# Engineering a minibinder against a JAB domain-containing protein

The target is a JAB domain-containing protein: MTATAFVQRSFPEPFDQVLIDKLLSKWSIGDERCGVILVGGTILELTNGMDDPSHSFGLLQEEIEDVFRAYGKDSIAAVWHTHPNNKTRPSEEDREGWPTGSLRYLIVTQSEVAEWANPFDRLY

The starting binder is: RVVREAREIYYRDGDYYVNAYIYELDDGGFWVVVRVFRDGDEVARRYRIFPYLPDEYDVRSFDFFAR

Computed backbone of the complex, before any changes:
Amino acid sequence: MTATAFVQRSFPEPFDQVLIDKLLSKWSIGDERCGVILVGGTILELTNGMDDPSHSFGLLQEEIEDVFRAYGKDSIAAVWHTHPNNKTRPSEEDREGWPTGSLRYLIVTQSEVAEWANPFDRLY
Amino acid sequence: RVVREAREIYYRDGDYYVNAYIYELDDGGFWVVVRVFRDGDEVARRYRIFPYLPDEYDVRSFDFFAR
């Protein structure tokens, strides 16, 4: 008898301490910095494409396509950006700027990194 | 680099269950991974480094959610 298995998605493993330290080093006063993390852990910083980068971030589609060209279409595991105001929750502007997909979502503050399973959920 | 797991802290905060895992680093600091659950689903994680062994008060001071 073939049982129908309930596929419970495995929660991803936590990011390791070395990667977290590297992300924390991206934080600065001023503009939000942003980028991606490749499968395998490589952190890439990308251009913040917003007109007012002190309060929002936006990834440039051309840069994302460059990453796919260089590393493959499935190469991006996570997206990250820094919050100079040290708030760990996504802003409304963040929700508008984040790509959708099978991605991990990280906000970097001065003292911590916050990962959100669904940053588009306003019930946080 | 992680030397050992130093402490686990579990508590409930309203509708959320919080599991904090605290690891001692080889430089004497502590690396904390906090996993936050609602209705059995993991909704958030927080990663932080402390220069001392944090307790439940330190973990609870994270700004998780609007109340």

All structures and binding outcomes here are computed predictions, not laboratory measurements.

## The third and fourth strands

Round 1 mutates the binder's tryptophan 31 to threonine and tyrosine 47 to isoleucine, and predicted binding is greatly reduced. In the starting design, Trp31 on the third strand rests against target Phe15, Asp16 and Gln17. Tyr47 on the fourth nestles among target Pro14, Phe15, Ile20 and Val113, hydrogen-bonding to Glu115 and the Phe15 backbone. The variant cannot be placed reliably, but its smaller side chains probably leave these surfaces uncovered.

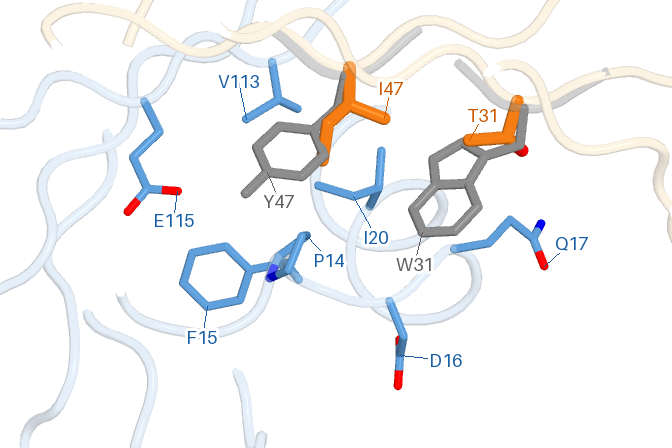
Thr31 and Ile47 overlaid on the earlier pose near target Phe15 and Gln17, with old side chains gray, new ones orange and target residues blue. In every panel, a dashed line is a polar contact in that particular model; the text counts only contacts that most of the models share.

The starting design remains the current lead. Round 2 changes its tryptophan 31 to leucine and arginine 45 to tyrosine, and ranks far worse. Arg45, on the fourth strand, forms a salt bridge with target Glu115 and hydrogen-bonds to the Pro12 and Glu13 backbone. No dependable complex emerges; losing either the positive charge or the tryptophan ring could be responsible.

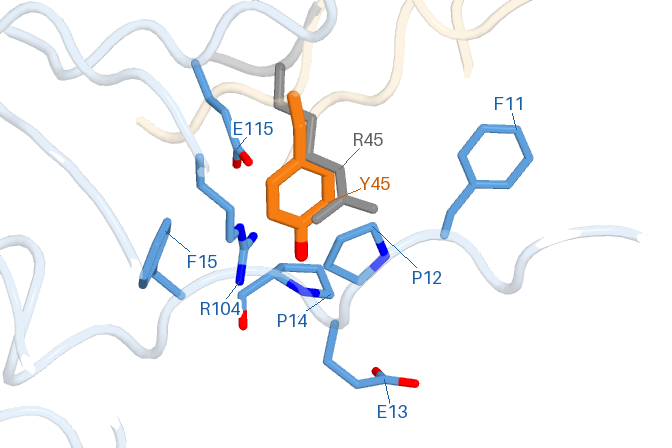
Tyr45 overlaid on the earlier pose near target Pro12, Glu13 and Glu115.

In round 3, arginine 1 to lysine with arginine 46 to tryptophan is predicted to be damaging. Position 1 only grazes target Gln17 either way. Trp46 trades a salt bridge with target Glu112 for broader packing and a hydrogen bond to Thr88. Elsewhere, binder Val43 loses target Tyr124 while contacts with Leu123 appear, so the cause is unclear.

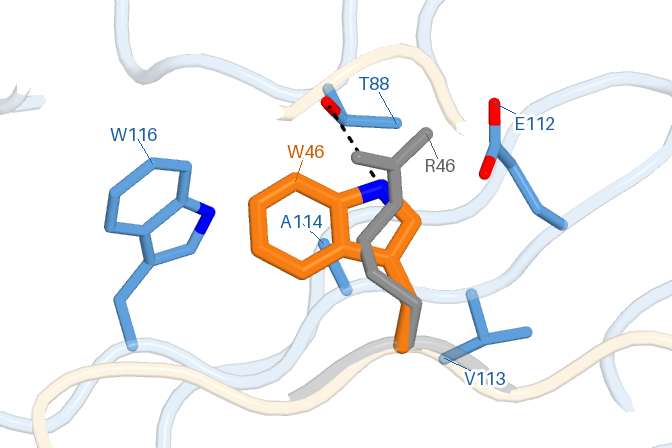
Arginine 46 to tryptophan, beside target Thr88, Glu112 and Trp116.

Round 4, leucine 25 to arginine and tryptophan 31 to valine, is predicted to bind more weakly. Arg25, on the second strand, adds a salt bridge to target Asp21, but Val31 reaches only Gln17, giving up Phe15 and Asp16. The lost ring surface seems the likelier cause.

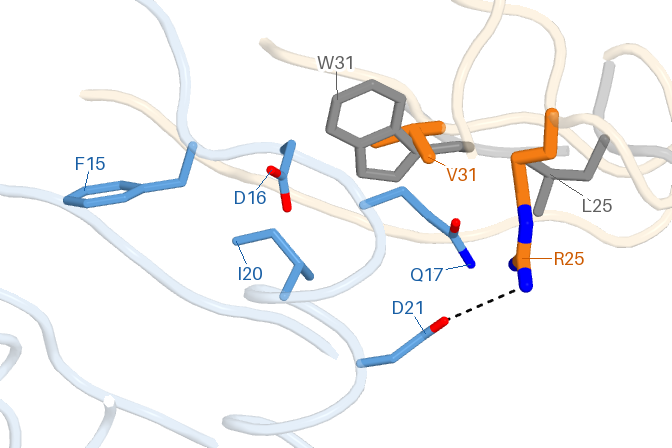
The new Arg25 and Val31 near target Phe15, Gln17 and Asp21.

## The terminal loops and the sheet

Round 5 mutates arginine 1 to valine and phenylalanine 65 to alanine, and ranks far worse. The original loop residues merely brush target Gln17 and Arg89, respectively. These contacts do not explain why the variant lacks a reliable binding mode.

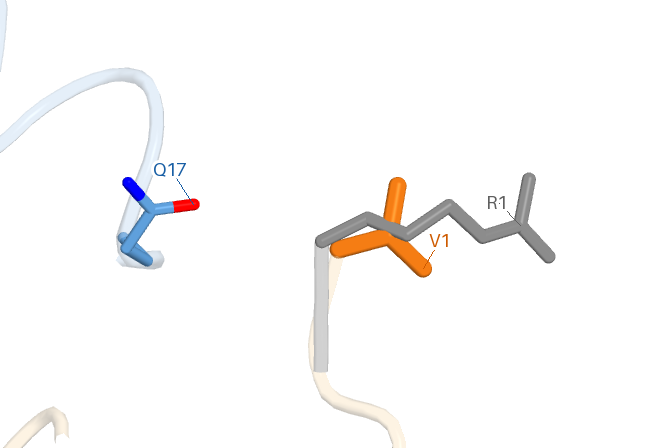
Val1 overlaid on the earlier pose near target Gln17.

Tyrosine 47 to phenylalanine and arginine 48 to phenylalanine, in round 6, sharply reduce predicted binding. Phe47 keeps the ring but lacks the hydroxyl needed for side-chain hydrogen bonds, while Phe48 replaces a positive residue lying against target Glu112. Either loss might explain why the complex becomes uncertain.

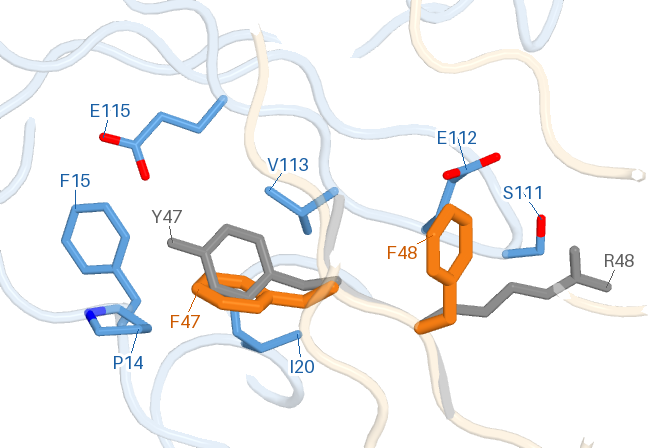
Phe47 and Phe48 overlaid on the earlier pose near target Phe15, Glu112 and Glu115.

Round 7 pairs tyrosine 47 to leucine with aspartate 63 to asparagine and is predicted to be severely damaging. Binder Asp63, in a loop, only skims target Thr88 and Arg89. Although there is no trustworthy model of the variant, suspicion falls on removing the tyrosine's ring and hydroxyl.

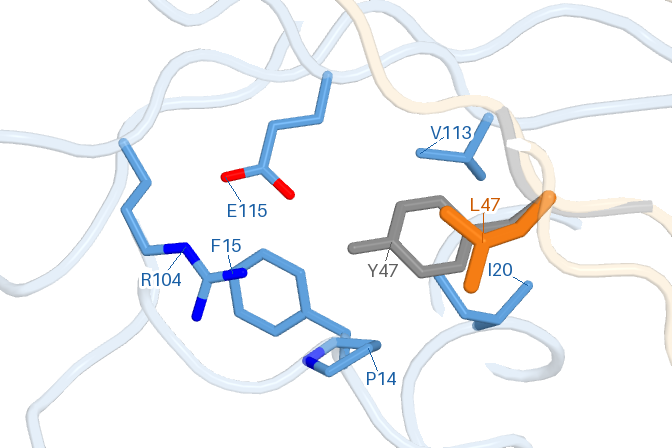
Leu47 overlaid on the earlier pose near target Pro14, Ile20 and Val113.

With tryptophan 31 to isoleucine and tyrosine 47 to valine, round 8 ranks far worse. The binder again finds no convincing position. Both replacements suit a strand, but probably cannot reach across the surface around target Phe15 as the rings do.

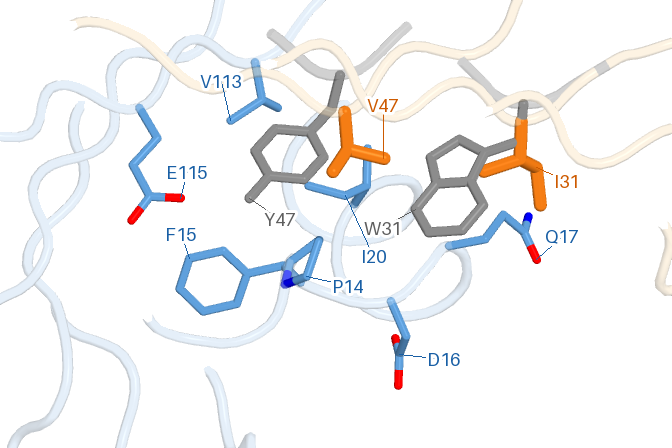
Ile31 and Val47 overlaid on the earlier pose near target Phe15 and Ile20.

Round 9 changes glutamate 42 to glycine and arginine 48 to asparagine, and predicted binding falls steeply. The original fourth-strand residues lean on target Phe11 and Glu112, respectively. The new geometry is uncertain, though glycine may loosen a strand that pairs with the target's backbone.

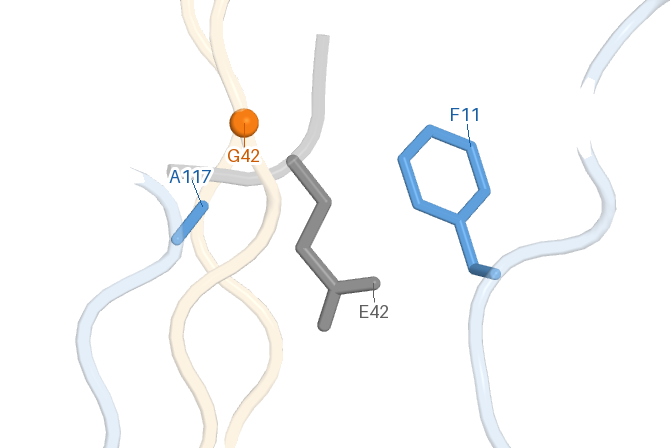
Gly42 overlaid on the earlier pose near target Phe11 and Ala117.

In round 10, tryptophan 31 to lysine with aspartate 63 to glycine is predicted to bind much more weakly. No reliable arrangement is found. A flexible, charged lysine is plausibly a poor substitute for the ring covering target Phe15 through Gln17, although the loop glycine may contribute.

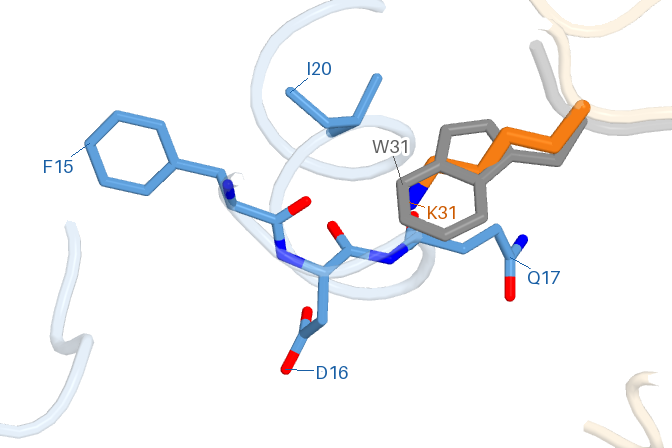
Lys31 overlaid on the earlier pose near target Phe15, Asp16 and Gln17.

## The rim and the paired strands

Round 11, arginine 1 to alanine and tyrosine 16 to histidine, leaves predicted binding essentially unchanged. Position 1 still grazes target Gln17, second-strand position 16 loses only faint contacts with Leu123 and Tyr124, and binder Arg46 gains a hydrogen bond to target Thr88. Neither replaced side chain appears essential. The starting design stays the current lead.

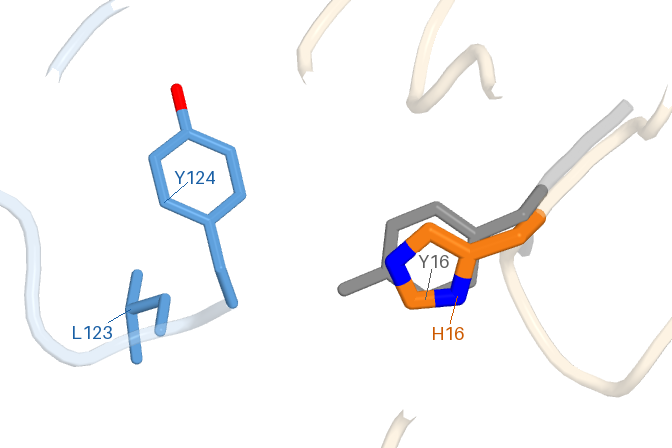
Tyrosine 16 to histidine, near target Leu123 and Tyr124.

Round 12 mutates tyrosine 10 to glutamate and alanine 44 to valine, and predicted binding is improved. Position 10, on the first strand, makes no lasting target contact before or after. Val44 lies against target Trp116 as alanine did, and may fill the space better or stiffen its strand. Binder Asp41 gains a salt bridge to target Arg9, while binder Val43 loses target Tyr124. Neither mutation can be credited alone; both are carried into the new lead.

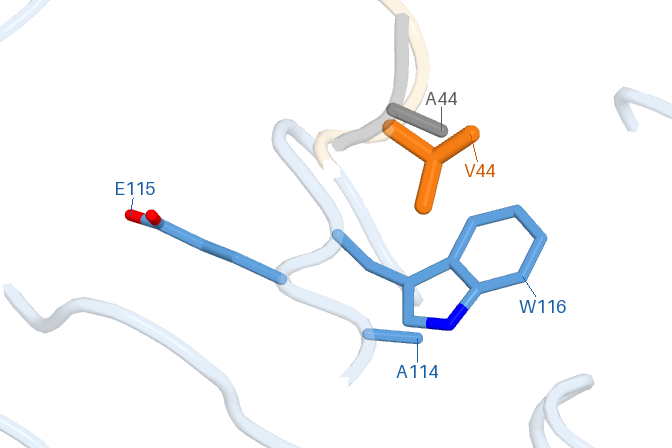
Alanine 44 to valine, beside target Ala114, Glu115 and Trp116.

Aspartate 39 to glutamate with arginine 46 to glutamate, in round 13, ranks far worse than this lead. Loop residue Asp39 scarcely reaches target Arg9, whereas Arg46 forms a salt bridge with target Glu112. The variant has no dependable placement, but reversing the charge probably turns attraction into repulsion.

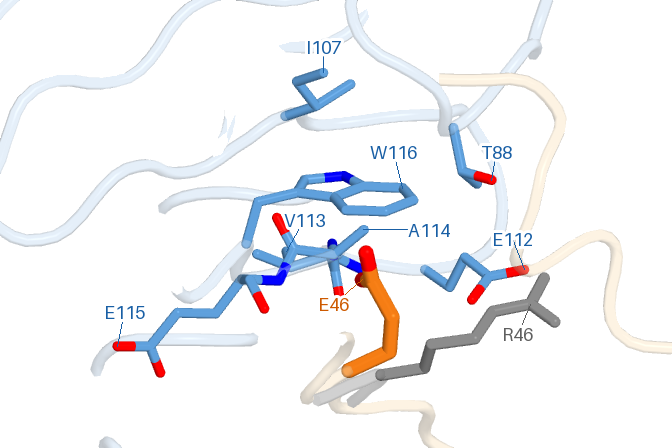
Glu46 overlaid on the earlier pose near target Thr88 and Glu112.

Round 14 changes valine 44 to tyrosine and aspartate 63 to tyrosine, and is predicted to be highly damaging. Tyr44 still meets target Trp116, and position 63 remains without steady contact. Binder Val43 and Arg45 even regain interactions with target Tyr124 and Glu115, respectively. The contacts do not explain the loss.

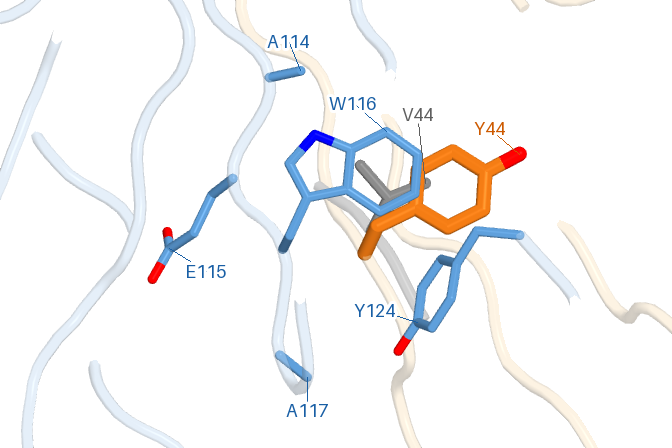
Valine 44 to tyrosine, near target Trp116 and Tyr124.

## The sheet facing the target's helix and loop

In round 15, aspartate 41 to tyrosine and tyrosine 47 to tryptophan greatly reduce predicted binding. Tyr41 cannot keep the salt bridge to target Arg9, and Trp47 is bulkier than tyrosine and lacks its hydroxyl. Without a credible model of the complex, either remains a possible cause.

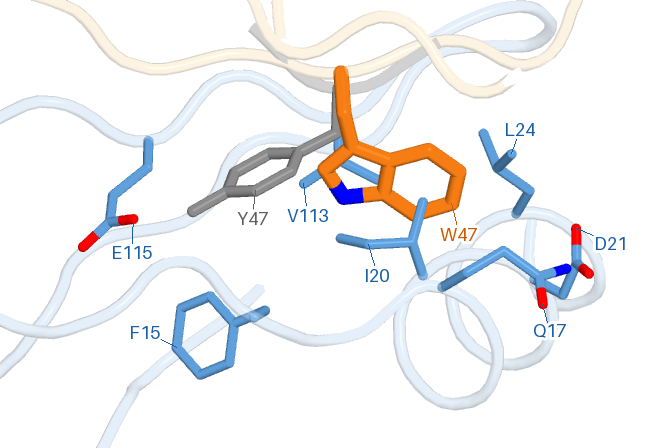
Trp47 overlaid on the earlier pose near target Phe15, Ile20 and Glu115.

Round 16, leucine 25 to arginine and arginine 46 to tyrosine, is predicted to be tolerated, ranking about level with the current lead. Arg25 adds a hydrogen bond to target Gln17 and a salt bridge to Asp21. Tyr46 exchanges the bridge to target Glu112 for packing against Thr88, Glu112 and Ala114 and a hydrogen bond to Thr88. Gains and losses may cancel, and neither mutation is kept.

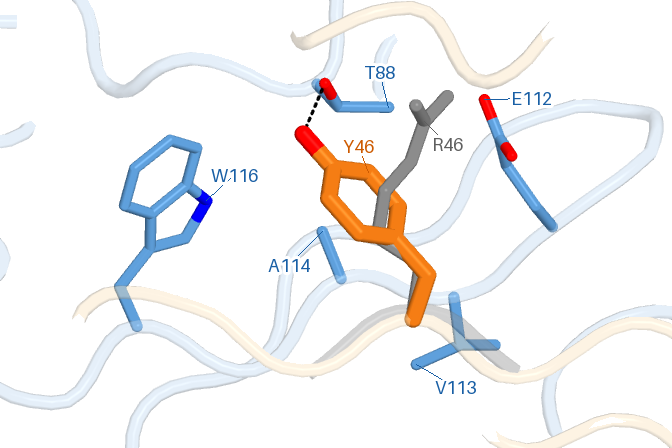
Arginine 46 to tyrosine, beside target Thr88, Glu112 and Ala114.

Round 17 mutates tryptophan 31 to tyrosine and alanine 66 to asparagine, and is predicted to bind more tightly. Tyr31 preserves packing against target Asp16 and Gln17, reaches Ile20 and adds a hydrogen bond to the Phe15 backbone. Loop position 66 has no steady target contact in either form, making tyrosine the likelier contributor, though it is not tested alone. Both mutations join the current lead.

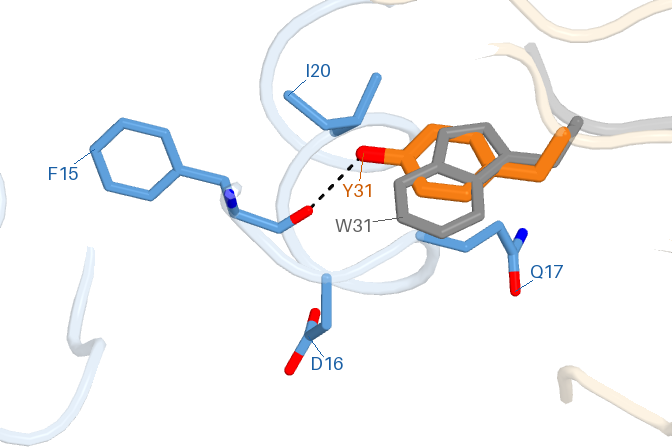
Tryptophan 31 to tyrosine, beside target Phe15, Asp16, Gln17 and Ile20.

With glutamate 8 to leucine and arginine 35 to histidine, round 18 ranks about the same. Position 8 on the first strand stays off the interface. On the third, His35 gives up arginine's packing against target Phe11 and only brushes Pro14, suggesting that this packing is dispensable. Neither mutation is retained.

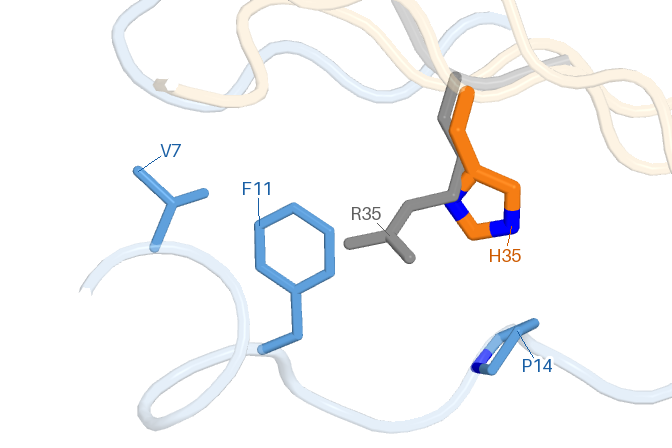
Arginine 35 to histidine, near target Phe11 and Pro14.

## The whole interface

The best design comes from round 17, carries Glu10, Tyr31, Val44 and Asn66, and ranks far better than the start, with a confidently predicted interface: RVVREAREIEYRDGDYYVNAYIYELDDGGFYVVVRVFRDGDEVVRRYRIFPYLPDEYDVRSFDFFNR

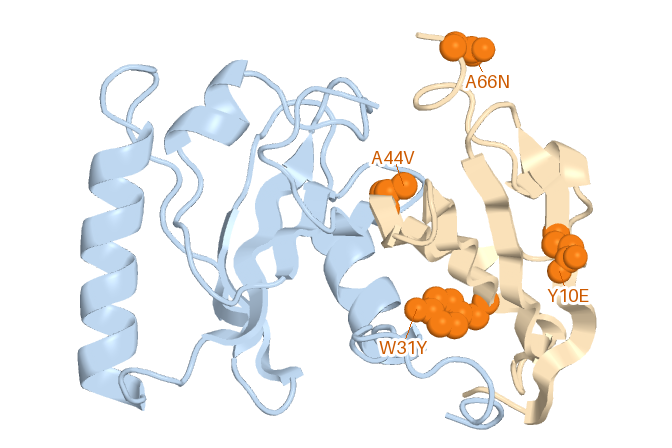
The final complex, with the target pale blue, the binder pale orange and side chains that differ from the start as orange spheres.

The predictions favor a binder strand whose residues 43, 45 and 47 pair with the backbone of target Ala117, Glu115 and Val113. They favor tyrosines at binder positions 31 and 47, each offering a ring to target Ile20 and a hydrogen bond to the Phe15 backbone. A compact hydrophobic residue at 44 suits target Trp116, and arginines at 45, 46 and 48 complement the acidic stretch around target Glu112 and Glu115, although Tyr46 is tolerated alongside Arg25.

The predictions disfavor nonaromatic residues at binder position 31, replacing Tyr47, glycine at 42, tyrosine at 44 and negative charge at 46. Phe65 is also worth keeping despite its slight contact. Because every round changes two residues, each of these single-position preferences remains an inference.